Interviewer: What surface does the binder cover on its target, large ribosomal subunit protein uL10 from Wolinella succinogenes?

Designer: A mostly helical stretch rich in nonpolar side chains, along with neighboring loops and a few charged residues. All structures and outcomes here are computed, not measured.

Interviewer: The target sequence is: MTKTEKTQIIETLTAEFKASSAIAVCDYKGLTVRQFEALRRAARDNGAKVQVVKNTLAGIALENADAKGLELKETNVFVWSDDQIALSKTIMKFAETSNEKFKVKFGYYEGSVVDAAHIETVSKLPSRDELIGMLLSVWTAPARYFVTALDNLKKQKEEN

The starting 82-residue minibinder is: DKALKKLKKVLEAYKEGKISDEEFVDGLYDIFAGMLRARGKPTKKDLLMLKIALDYVMKDEELKKEFVERLEEKIKKEEANQ

Folding the sequences together gives this model.
């Protein structure tokens, strides 16, 4: 790979990472070509982009995009999007069906380094249509909570 | 209602341009997290999901507009029940 090609990759990734709200770093070792093509299609269908990039080049692009604090080790594929919920759902679903050959490692979501547990939590959020309803239910729930408080004490213990 | 008064203040400040989207999210998070704590013992995951949902909604212009409208409508309904 020439200096010109490396510079172009870094410039392109820098612009892409700056425009994104979420970047996931994943282990793709052990995926067949067919499985990797399935990942690319799933990502495309959900508004995400996928690229295998050497850590030195990706590290420069991340630094340039002010996405700091990621420690890149081993081989990685980078998956990024302006939609952190769709991204997380896509990669977590693919990881579940990959027989442990695709693993979500960590990411940079909304200005912070996040671990795989965080990404999994994001993947469980409701879709766009139900999200506002979920937020507003926090407010309505105080009245409903007090009415049913005695019946719900047992449920709270089980959630701990 | 104390939470209702806080919500109204934060919403008015946001609509008047006195606070940024980020400040609005922070204010709403504090109020909503307080509501959850008043009802019981929210898990770390519950609080994380609340934060992420607020950030997500406030990033998309269409969702933001719908959320602000529905929040304001709910405040008005709660005031009307006095």

Round one tries M49K+R70V, in binder helices 3 and 4. What happens?

Designer: It is a predicted gain, and becomes the incumbent. Lys49 lies against the target's Thr121 and Leu125, as methionine did, presumably using its long carbon stem. Val70 keeps target Leu136 but loses Ile132, while binder Phe32 picks up Leu135. These contacts do not clearly explain the gain.

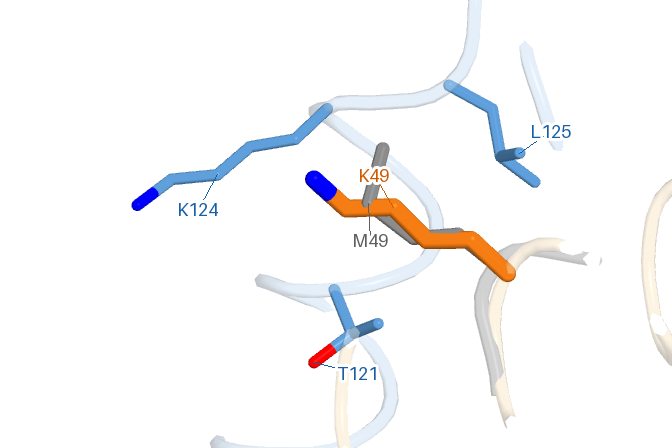
M49K beside target Thr121, Lys124 and Leu125, with the old side chain gray, the new one orange and target residues blue. In every panel, a dashed line is a polar contact in that particular model; some don't hold up in repeat predictions, and the text doesn't count them.

Interviewer: What about F32Y+I52D+K74G?

Designer: It scores far below the incumbent, and the model cannot place it reliably. The original residues meet the target's Leu135, Val138, Leu125 and Trp139. A hydroxyl or a charge may suit that oily surface poorly, and glycine leaves no side chain to cover Trp139.

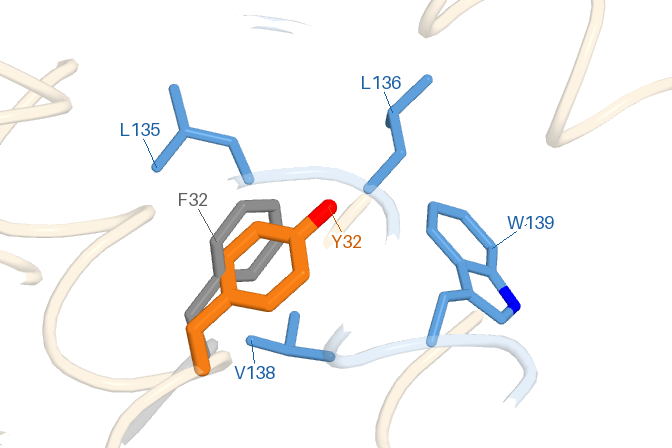
F32Y overlaid on the earlier pose, near target Leu135, Val138 and Trp139.

Interviewer: And R39K+L48R+I52L?

Designer: That underperforms in silico. In helix 2, Arg39 hydrogen-bonds to the target backbone at Val138 and Trp139, whereas lysine keeps only the Trp139 bond. In helix 3, Arg48 just grazes target Thr121, and Leu52 trades Leu125 for Thr121. Weaker coverage of Leu125 may contribute.

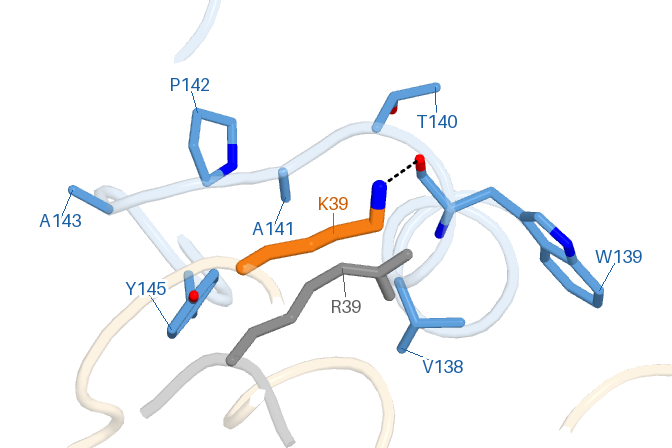
R39K beside the target stretch from Val138 to Ala143.

Interviewer: How does K59I+D60E fare, where helix 3 runs into a loop?

Designer: It is a large predicted loss, with no trustworthy placement. In the incumbent, Lys59 forms a salt bridge with target Glu110, and Asp60 with Arg128. Isoleucine cannot pair with a charge, and glutamate's extra length may alter the other pairing.

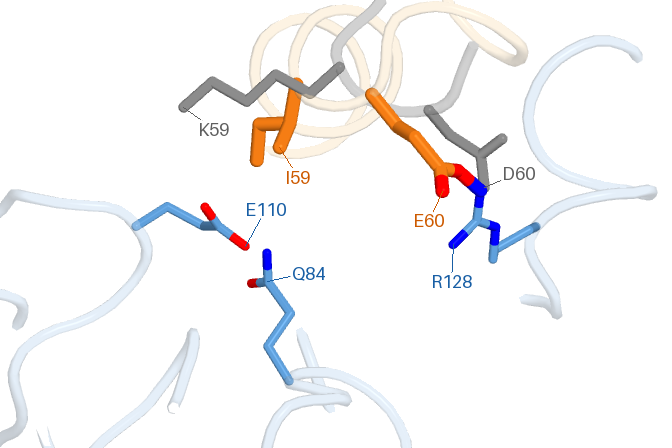
K59I+D60E with target Gln84, Glu110 and Arg128.

Interviewer: What does D60G+F67Y do?

Designer: By the model, it is far less likely to bind, and its position is uncertain. Glycine removes the acid facing target Arg128. Phe67, in helix 4, rests on the target's Ile132 and Leu135, where tyrosine's hydroxyl might lack a partner.

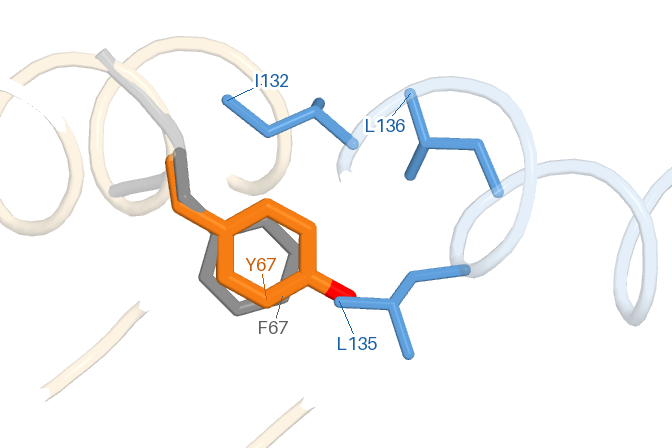
F67Y overlaid on the earlier pose, near target Ile132, Leu135 and Leu136.

Interviewer: And E62S+L71R, both in helix 4?

Designer: The pair scores below the incumbent. Serine gives up Glu62's salt bridge with target Arg128. Arg71 keeps leucine's contact with Trp139 and adds hydrogen bonds to the target backbone at Trp139 and Ala141. But the binder shifts, and its Met35 and Leu36 leave Val138, which may outweigh those bonds.

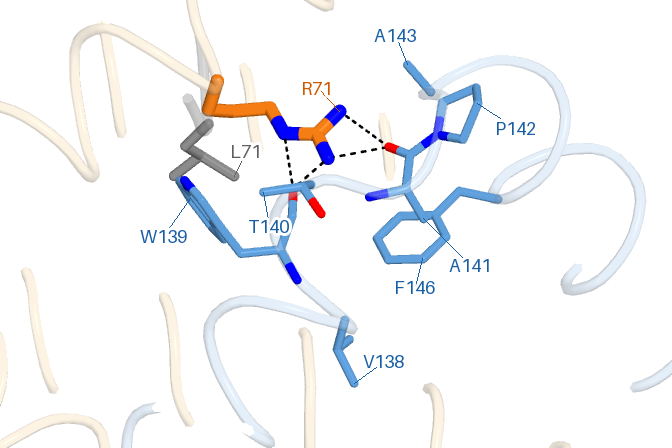
L71R near target Trp139 and Ala141, with the old binder overlaid on the new pose.

Interviewer: What comes of K45R+L63F+E66R?

Designer: A large predicted loss. Arg45 reaches target Leu125, where lysine only brushed Thr121, but positions 63 and 66 let go of Arg128 and Ile132. The binder moves, and both salt bridges to Arg128 disappear. Swapping a nearby acid for arginine may make that positive target residue harder to hold.

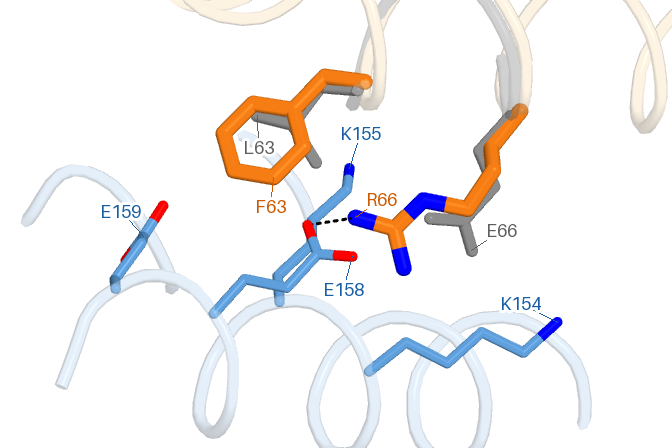
L63F+E66R with target Lys154, Lys155, Glu158 and Glu159, the old binder overlaid on the new pose.

Interviewer: How about R39K+K49I+A53G?

Designer: It underperforms badly in silico, yielding no dependable complex. Ala53 sits against target Leu135, and glycine removes that methyl group and tends to loosen a helix. The other mutations alter residues facing Trp139, Thr121 and Leu125, so the cause is unresolved.

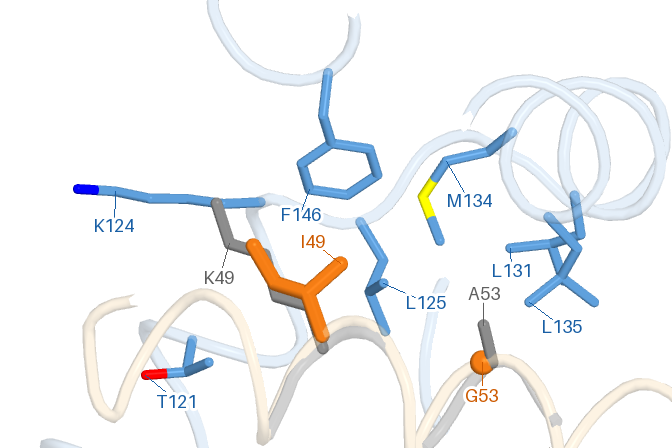
K49I+A53G overlaid on the earlier pose, near target Thr121, Leu125 and Leu135.

Interviewer: And A53V+L71Y?

Designer: This scores far below the incumbent too, without a credible placement. Both side chains grow, one facing target Leu135 and the other Trp139. Crowding at either site is plausible.

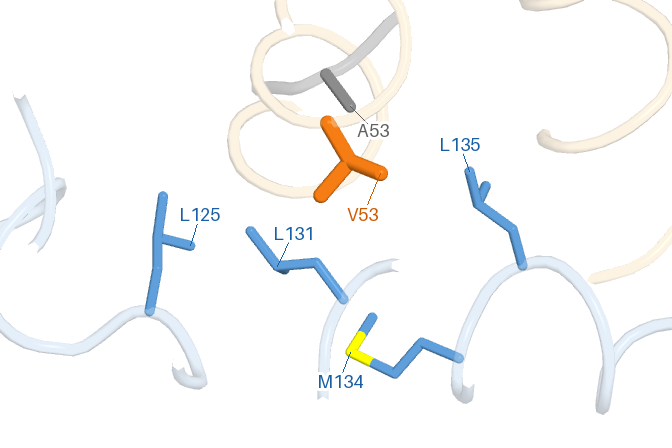
A53V among target Leu125, Leu131, Met134 and Leu135.

Interviewer: What is the result of I52L+A53S+D60S?

Designer: The model makes it much less likely to bind. Leu52 leaves target Leu125 for His118. Ser53 touches Leu131 as well as Leu135, but brings a polar group to those leucines. Ser60 hardly reaches Arg128, forfeiting the salt bridge. Any of these could matter.

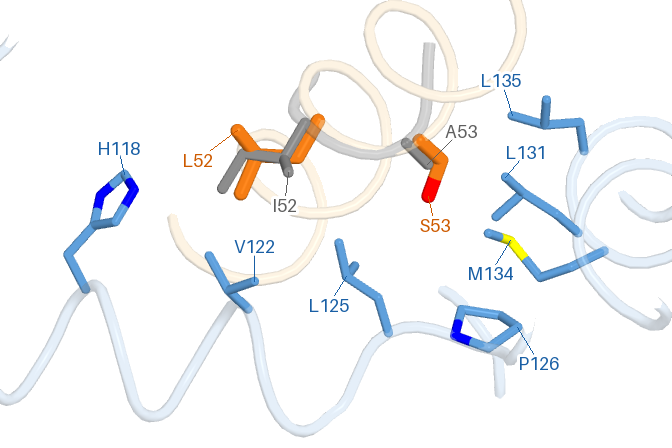
I52L+A53S near target His118, Leu125, Leu131 and Leu135.

Interviewer: What about M35D+R39N+L48F?

Designer: The predicted loss is large, and the binding position unresolved. Met35, in helix 2, covers the target's Val138 and Trp139, an unpromising place for a charge. Asparagine may be too short for Arg39's backbone bonds, and phenylalanine adds bulk where Leu48 meets Thr121.

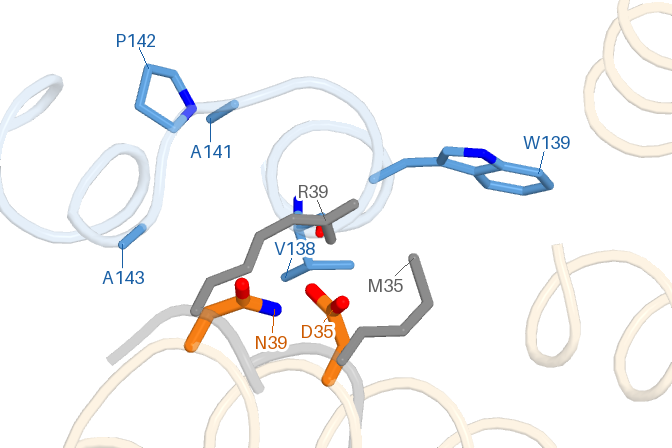
M35D+R39N overlaid on the earlier pose, near target Val138, Trp139 and Ala141.

Interviewer: And K49V+D60W?

Designer: It scores about level with the incumbent, which stays. Val49 keeps target Leu125 and exchanges Thr121 for Met134 and Phe146. Trp60 lies against Asp82, Asp83 and Arg128. The salt bridges from binder positions 59, 60 and 62 all vanish, so new packing can apparently compensate for them.

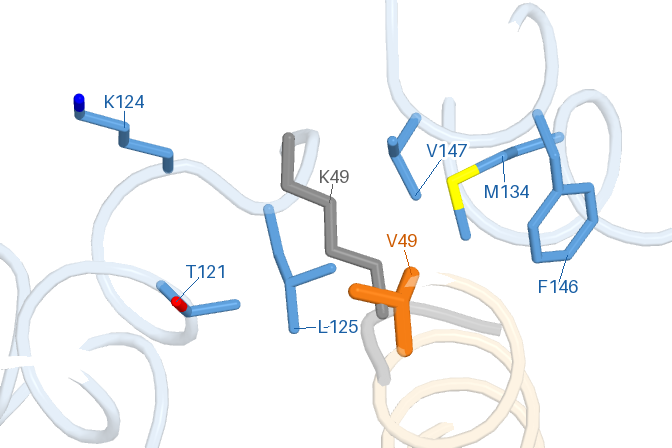
K49V near target Leu125, Met134 and Phe146.

Interviewer: How does G27M+M35Y+V70R do?

Designer: It outperforms the incumbent in silico and replaces it. Tyr35 covers the target's Val138 and Trp139 as methionine did, now with an aromatic ring. The restored Arg70 spans Ile132 and Leu136, where valine reached only Leu136. Binder Phe67 and Leu71 also gain Leu136, and Glu78 hydrogen-bonds to Trp139. Position 27 makes no lasting target contact either way, though methionine could steady helix 2. No single mutation can take the credit.

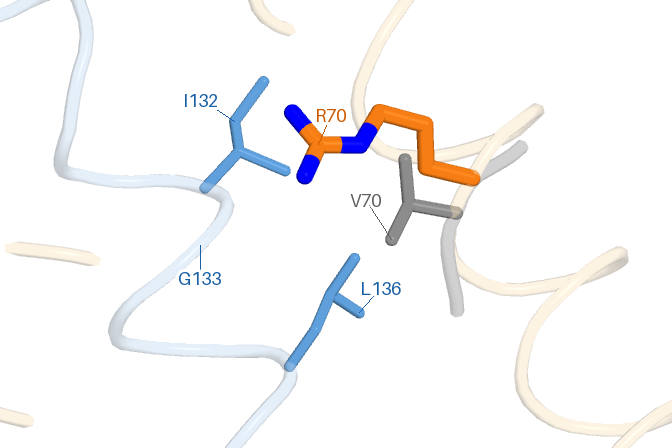
V70R beside target Ile132, Gly133 and Leu136.

Interviewer: What follows from L36A+L50F?

Designer: A predicted loss. Alanine abandons Leu36's contacts with the target's Val138 and Phe146. Position 50, in helix 3, moves from Phe146 to Leu135, Val138 and Trp139. The binder shifts, its Phe32 losing Leu135 and its Tyr35 losing Val138, so the new ring may displace useful packing.

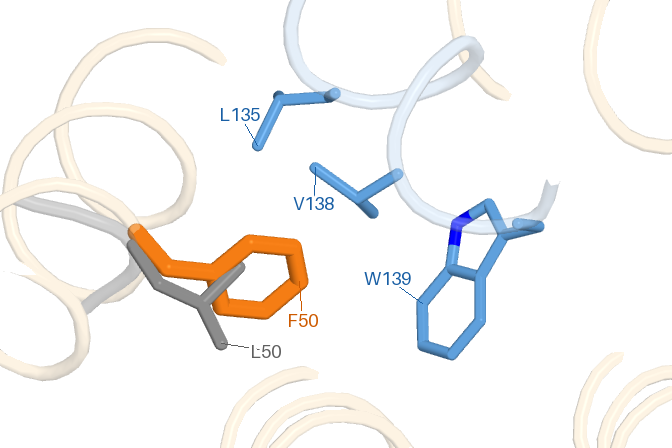
L50F near target Leu135, Val138 and Trp139, with the old binder overlaid on the new pose.

Interviewer: And R39K+K49M+K74R?

Designer: The prediction is essentially unchanged, so the incumbent stays. Lys39 keeps the backbone bond to target Trp139 but drops the one to Ala141. Met49 adds contacts with Lys124, Phe146 and Leu150. Arg74 stays on Trp139 and bonds to the Leu136 backbone, while binder Glu78 loses its hydrogen bond. These changes may cancel out.

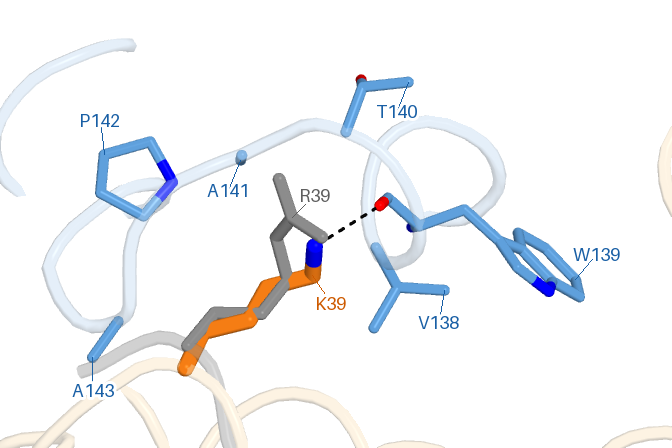
R39K beside target Trp139, Thr140 and Ala141.

Interviewer: What about Y56L+E62D+E66K?

Designer: It is less likely to bind, by the model. In helix 3, Leu56 retains the target's Ile85 and Leu131 but cannot make tyrosine's hydrogen bond to Asp83. The shorter Asp62 loses the Arg128 salt bridge, and Lys66 scarcely meets Ile132. Binder Lys59 also parts from Glu110, so weakened polar contacts may be responsible.

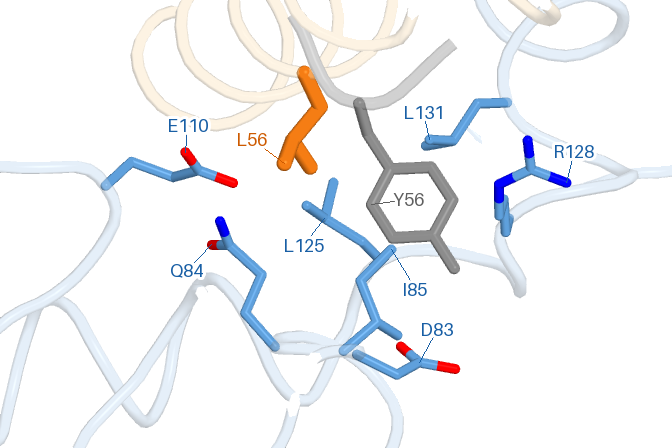
Y56L near target Asp83, Ile85, Arg128 and Leu131.

Interviewer: Which design is best overall?

Designer: The one from round thirteen, which differs from the start by G27M+M35Y+M49K. It scores far above the start, with a confidently modelled interface.

Its sequence is: DKALKKLKKVLEAYKEGKISDEEFVDMLYDIFAGYLRARGKPTKKDLLKLKIALDYVMKDEELKKEFVERLEEKIKKEEANQ

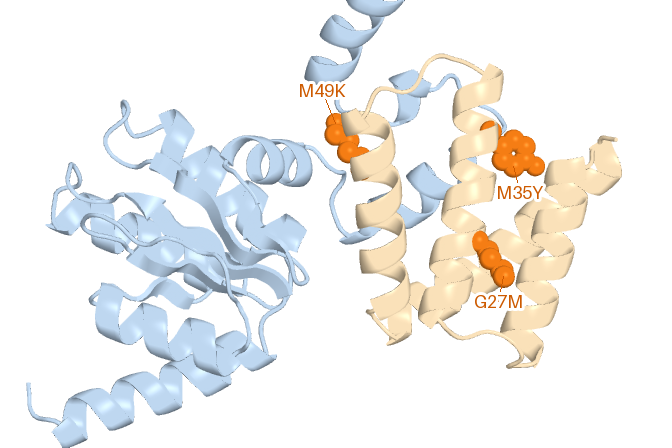
The final complex, with the target pale blue, the binder pale orange and side chains that differ from the start as orange spheres.

Interviewer: What does this target want from a binder?

Designer: The predictions favor nonpolar coverage of the target's Leu125 and its stretch from Leu131 to Trp139. On the binder, that means aromatic rings at 32, 35 and 67, aliphatic side chains at 36, 50, 52, 57 and 71, and a small alanine at 53. Long side chains suit 39, which bonds to the target backbone, and 70, which lies across Ile132 and Leu136. Position 49 appears tolerant.

Around that patch, they favor binder Tyr56 facing Asp83, Lys59 facing Glu110, and acids at 60 and 62 facing Arg128, although a design with Trp60 holds level without those salt bridges. They disfavor designs that put acids on the nonpolar patch, replace contact residues with glycine, or lose polar contacts without compensation. Because every round combines mutations, each preference remains an inference.